The starting design is a 126-residue nanobody (VHH) modelled against a DUF1507 domain-containing protein from Lactobacillales.

Target sequence: MNDSKTVGVLKKNADNIYQLILRQKEHLCLAQCPAFEEVIDTQLFGLSKQLDFAVQIGKIDEDKSHEILNHLEKALNEVYQESHEIIKKEKLNETTKTTD

Starting nanobody: QVQLQESGGGLVAAGGSLRLSCAASGNTLRIGYMGWYRQAPGKERELVASIFSDGTTKYADSVKGRFTISRDNAKNTVYLAMASLKPEDTAVYYCAAPYSWLEALFNPNDLDGGYWGQGTQVTVSS

Structure prediction before any mutation:
């Protein structure tokens, strides 16, 4: 197995999770999307195990593995923060025609 | 997709300061890395400073302690504060973002493609 294949798979898997997170920003699940949280948490856990393996076999260093996961975690936290702000704003407005 | 626009360059005396700005527009949600690069006449382009979305910053040895990269997520803008400027800092400065932030993690000194600004000239006189 060459380094470009292993790193390529890790990049693809990490980017897939990042794209899933970005799609939630666009749709902004209200803070009541527990299925999304479970899917993302499961995907992040799986990636962390793939990264742990790649570190153990010398294909990626530990600092790089940490950076990948940190970036994904921050992106996810931004989605959570935006969802909280939207819900807060909707409660304050008490507007108007929206049905749940 | 993403457009990058540098500003803030100009002529400055040695020992002076400048602040460069790189404004990003378009589908900016994908930007997880921004790098400042420079190219002096007759030289290869080099990485000067970089910032990831997690706040991690890195600097070339030649500018460490003099340059500071920072990010304003609300404005989708990255800054390069340059202090104690020297004539050897004279170059065209470019900001760049890779197609995927993962490319910057693995190949930070030579982004293979990506989004690049037009560049802004910085000239430091003796």

All structures and outcomes here are computed predictions, untested by experiment. Residues are numbered sequentially along each chain, without an antibody scheme.

The nanobody sits on a largely helical surface. Its CDR3 residues W101, L102, L105 and F106 cover a patch that includes the target's V7, A14, Y18, I68 and L72, while E103 forms a salt bridge with target K11. From CDR2, F52 and D54 meet target H71, and K58 pairs with target E67. In CDR1, R30 hydrogen-bonds to target Q19. Each variant mutates the incumbent, the best nanobody so far.

L29 grazes target L22, while L105 rests on target I68 and makes a backbone hydrogen bond to K64. Is the L29F/L105I variant a weaker or stronger partner?

Stronger, the prediction suggests, and it becomes the incumbent. F29 finds no lasting contact here, I105 lies against target K64, E67 and I68, and W101 gains contact with target A14. Isoleucine may fit the helix better, but neither mutation can be credited alone.

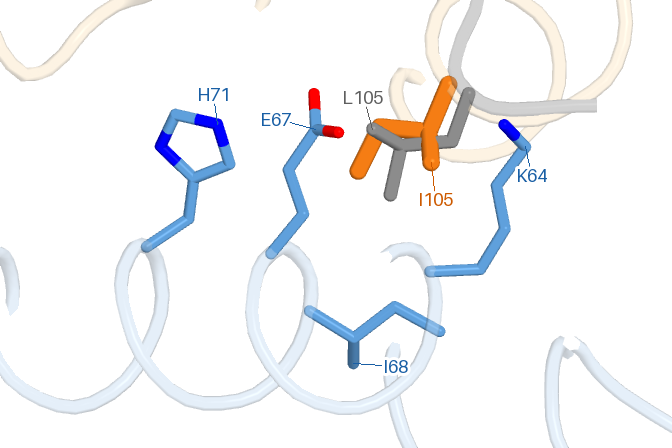
L105I beside target K64, E67, I68 and H71, with the old side chain gray, the new one orange and target residues blue. Throughout, dashed lines are the polar contacts of just the one model drawn; the text counts only contacts that most of the models share.

R30 now brushes target Y18 and L22, and I105 meets target K64, E67 and I68. Does R30N with I105D favour or disfavour binding?

It strongly disfavours predicted binding, and the incumbent stays. The variant cannot be placed reliably on the target. Aspartate near the target's acidic E67 and nonpolar I68 is a plausible problem, though R30N may contribute.

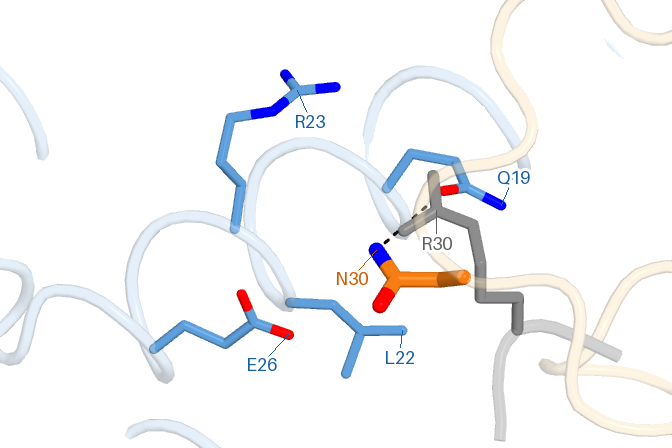
R30N with target Q19, L22, R23 and E26.

F52 leans on target H71. Is F52L worth making?

Probably not; binding is predicted to fall, so F52 stays. Leucine keeps no consistent hold on the target. It is still hydrophobic, but likely lacks the reach and flat face that let phenylalanine lie against histidine.

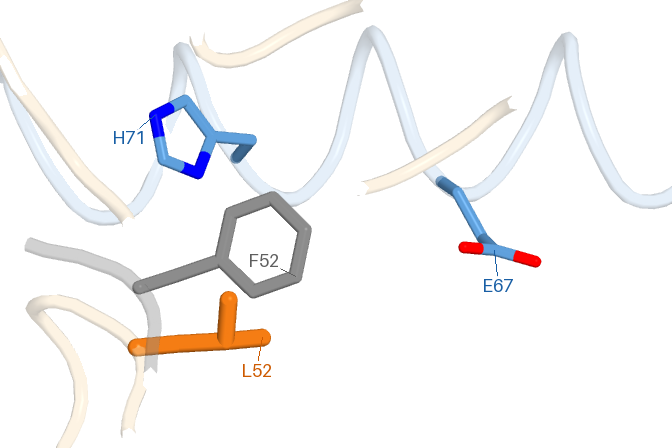
F52L with target E67 and H71.

F106 nestles among target V7, K11, I60, K64 and I68. If F106L were made, would binding suffer?

Yes, modelled binding would suffer, and the mutation is dropped. No dependable binding arrangement emerges, so the new contacts are unknown. The larger ring may be needed to span the target's nonpolar side chains and the hydrocarbon stems of its lysines.

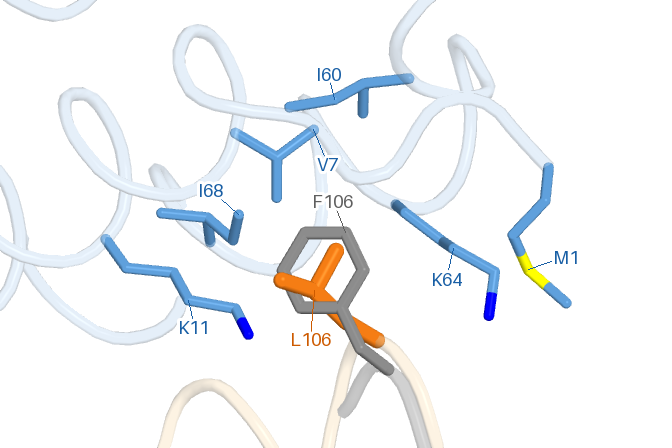
F106L with target M1, V7, K11, I60, K64 and I68.

K58 forms a salt bridge with target E67. Is K58A predicted to strengthen or weaken binding?

It is predicted to weaken it, so K58 remains. Alanine has no stable contact, and although I105 gains a backbone hydrogen bond to target K64, that apparently cannot make up for the lost charge pair.

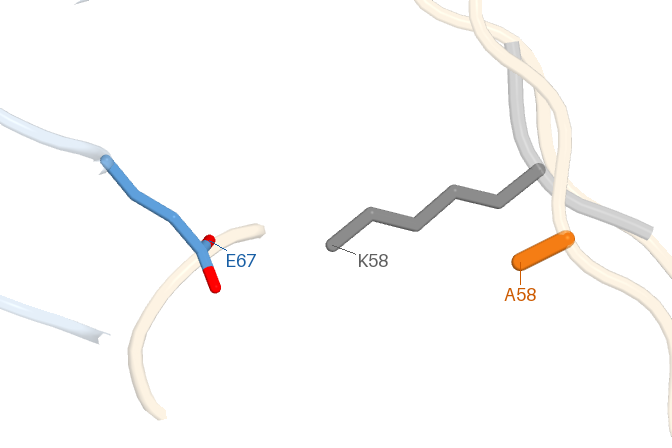
K58A with target E67.

I105 sits against target K64, E67 and I68. Is the I105R variant a weaker or stronger partner?

Much weaker, by prediction, and it is set aside. Its position on the target is uncertain. Arginine could in principle pair with target E67, but this result and the earlier aspartate variant suggest that the site prefers a compact nonpolar group to either charge.

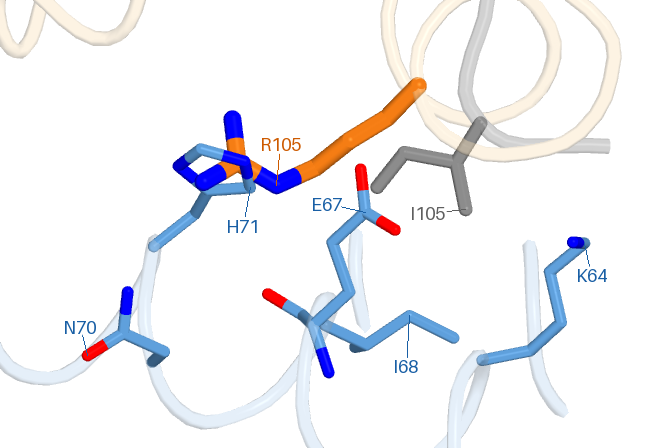
I105R, laid onto the earlier design's pose, with target K64, E67, I68, N70 and H71.

G32, in CDR1, only skims target Y18. Does G32Q favour or disfavour binding?

It favours binding in the model, and this variant becomes the incumbent. Q32 settles against target Y18, probably supplying a surface for the tyrosine ring that glycine, with no side chain, cannot offer.

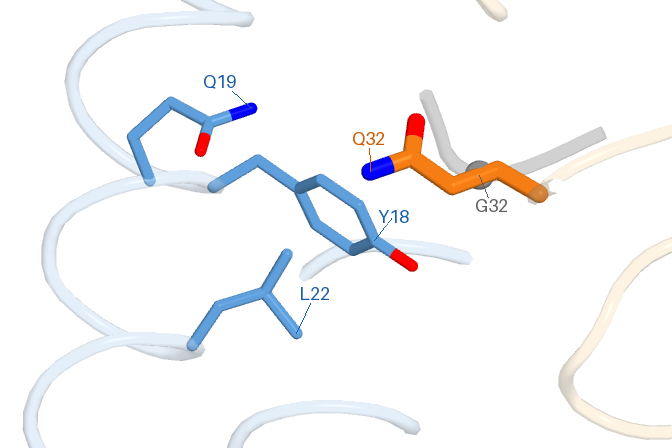
G32Q with target Y18, Q19 and L22.

L102 touches target K11, A14, D15 and I68. Is L102I worth it?

Not for binding; little change is expected, and L102 stays. Isoleucine keeps target K11 and I68 but loses A14 and D15. Meanwhile, the binder's S100 hydrogen-bonds to target D15 and its E103 presses against target K11, which may offset the loss.

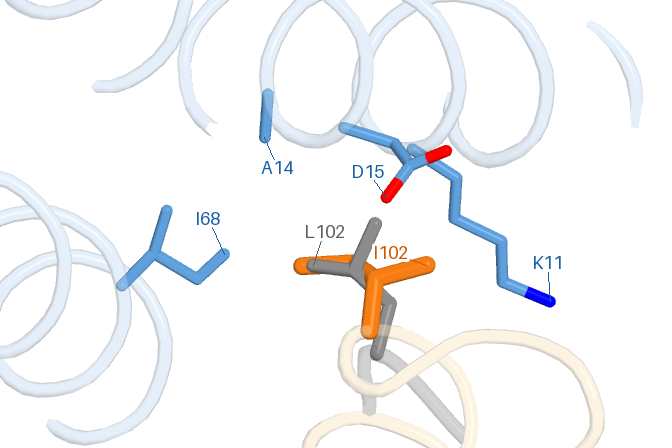
L102I with target K11, A14, D15 and I68.

If L102R were made at that same site, between target K11, A14, D15 and I68, would binding suffer?

Yes, predicted binding would suffer badly, and the incumbent holds. The model finds no convincing placement. Despite the target's acidic D15 nearby, burying a bulky positive group beside its K11 and I68 is probably too costly.

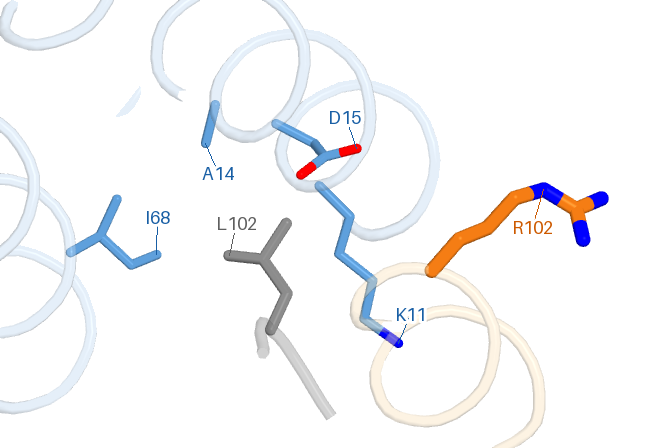
L102R, laid onto the earlier design's pose, with target K11, A14, D15 and I68.

Is L102K, which puts lysine among those same target neighbours, predicted to strengthen or weaken binding?

It is predicted to weaken it greatly, so leucine is kept. Again no trustworthy complex results. That a slimmer positive side chain also fares poorly suggests that charge matters here, beyond arginine's bulk.

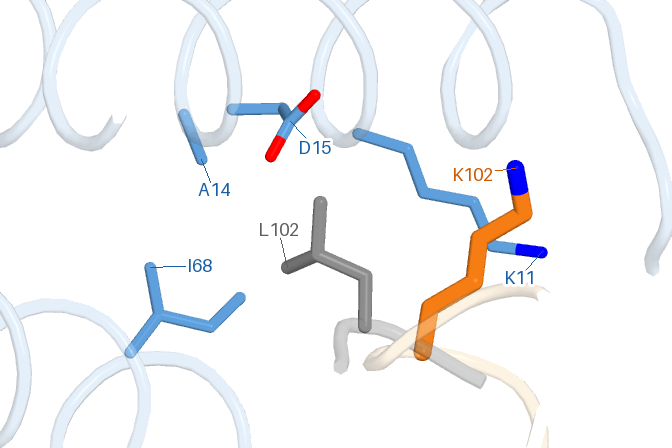
L102K, laid onto the earlier design's pose, with target K11, A14, D15 and I68.

L102 and F106 share target K11 and I68, with the leucine also reaching A14 and D15, and the phenylalanine V7, I60 and K64. Is the L102N/F106Q variant a weaker or stronger partner?

Far weaker, it appears from the model, and it is discarded. The nanobody sits differently, with N102 just grazing target K11 and H71, and Q106 holding nothing consistently. Polar amides probably cannot replace the hydrophobic anchoring, though their separate effects are unknown.

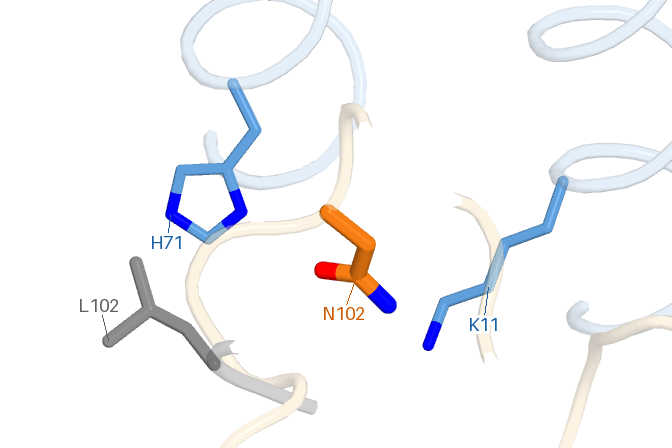
L102N, with the old binder laid onto the new pose, beside target K11 and H71.

T56, in CDR2, touches target H71 and hydrogen-bonds to K74, while D112, in CDR3, has no regular target partner. Does T56I with D112G favour or disfavour binding?

It favours predicted binding, and both mutations enter the incumbent. I56 gives up the hydrogen bond and lies against target H71 and K74, while G112 remains unengaged. Added nonpolar contact may help, as may altered loop charge or flexibility; this variant cannot separate them.

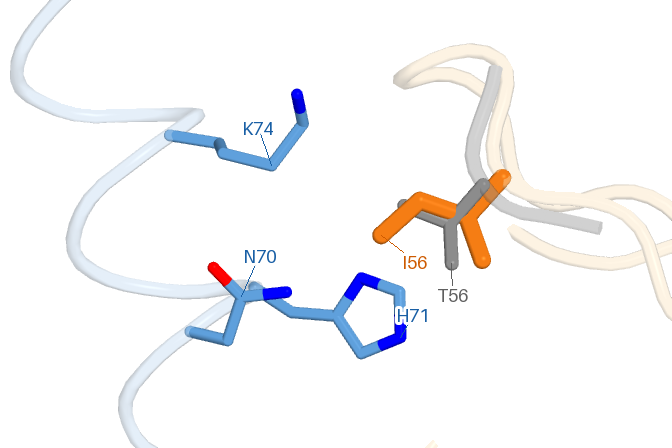
T56I with target N70, H71 and K74.

W101 contacts target A14, Y18, I68, H71 and L72 and hydrogen-bonds to D15. Its neighbour L102 meets target K11, A14, D15 and I68. Is W101L with L102M worth making?

Probably not; binding is predicted to fall steeply, and neither is kept. L101 retains only target Y18, whereas M102 preserves leucine's contacts. I105 gains contact with target H71 and a backbone hydrogen bond to K64. Losing tryptophan's broad ring and hydrogen-bond donor seems the likelier cause, although neither mutation is tried alone.

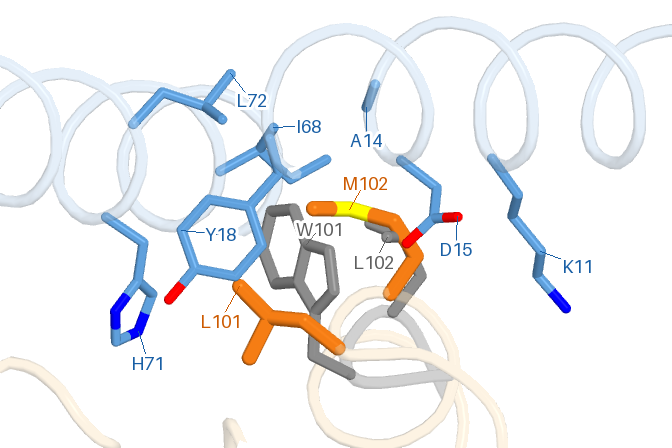
W101L and L102M with target K11, A14, D15, Y18, I68, H71 and L72.

Q32 rests on target Y18, and F52 on target H71. If Q32V and F52S were made, would binding suffer?

Yes, computed binding would suffer severely, so the incumbent stands. V32 touches target Y18 and H71, but S52 disengages, and H71 loses both its hydrogen bond with binder D54 and its contact with binder I56. Together with F52L, this suggests that the ring supports CDR2's fit around the histidine, though Q32V may share the blame.

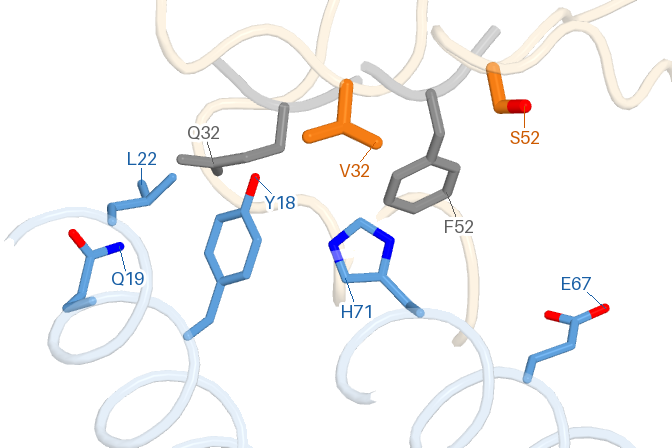
Q32V and F52S with target Y18, Q19, L22, E67 and H71.

With Q32 on target Y18 and F106 among target V7, K11, I60, K64 and I68, is Q32A/F106V predicted to strengthen or weaken binding?

It is predicted to weaken it, and the variant is dropped. A32 hardly reaches target Y18. V106 keeps target V7 and K11 and makes a backbone hydrogen bond to K64, but loses I60 and I68. E103 gains packing against target K11, while W101 loses target A14 and its hydrogen bond to D15. Either smaller side chain could leave the interface underfilled.

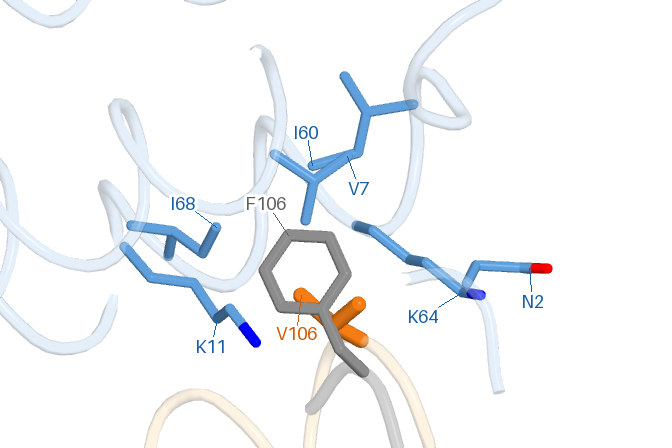
F106V with target N2, V7, K11, I60, K64 and I68.

A104, in CDR3, makes no persistent contact with the target. Is A104G worth it?

Not for binding; no real change is expected, and A104 stays. Glycine is equally unengaged, so the methyl group probably contributes little.

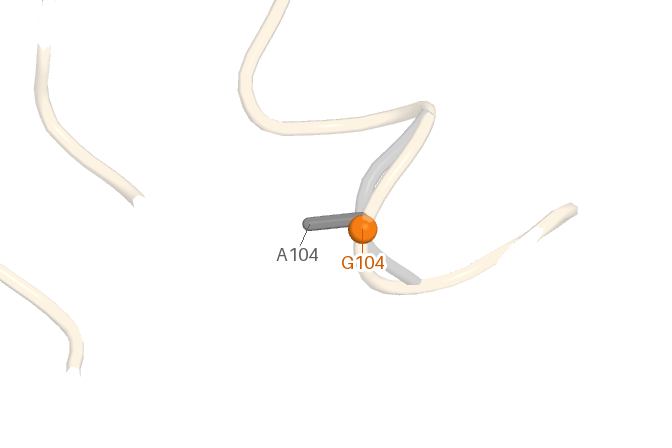
A104G, with no target residue close enough to be drawn.

The best design overall carries L29F, G32Q, T56I, L105I and D112G. It is predicted to bind far better than the starting nanobody, and its interface is modelled with confidence.

Final nanobody: QVQLQESGGGLVAAGGSLRLSCAASGNTFRIQYMGWYRQAPGKERELVASIFSDGITKYADSVKGRFTISRDNAKNTVYLAMASLKPEDTAVYYCAAPYSWLEAIFNPNDLGGGYWGQGTQVTVSS

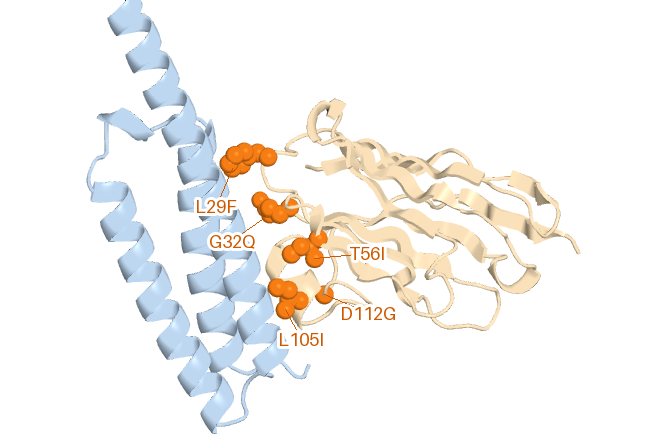
The whole final complex, with the target pale blue, the binder pale orange and side chains that differ from the start as orange spheres.

What, then, does this target want from a binder?

The predictions favour a hydrophobic CDR3 gathered around target I68: large aromatics at binder positions 101 and 106, leucine or isoleucine at 102, and a compact nonpolar residue such as isoleucine at 105. In CDR2, they favour an aromatic at 52 against target H71 and a positive charge at 58 facing target E67. In CDR1, they favour a side chain at 32 that reaches target Y18, as glutamine does.

Other contacts belong to the best model but are not tested singly. Binder D54 and I56 engage target H71 and K74, F29 now rests against target E26, and E103 pairs with target K11 while lying close to the like-charged D3.

The predictions argue against charge at binder positions 102 and 105, polar replacements at 102 and 106 together, smaller side chains at 52, 101 or 106, and removal of the salt bridge at 58.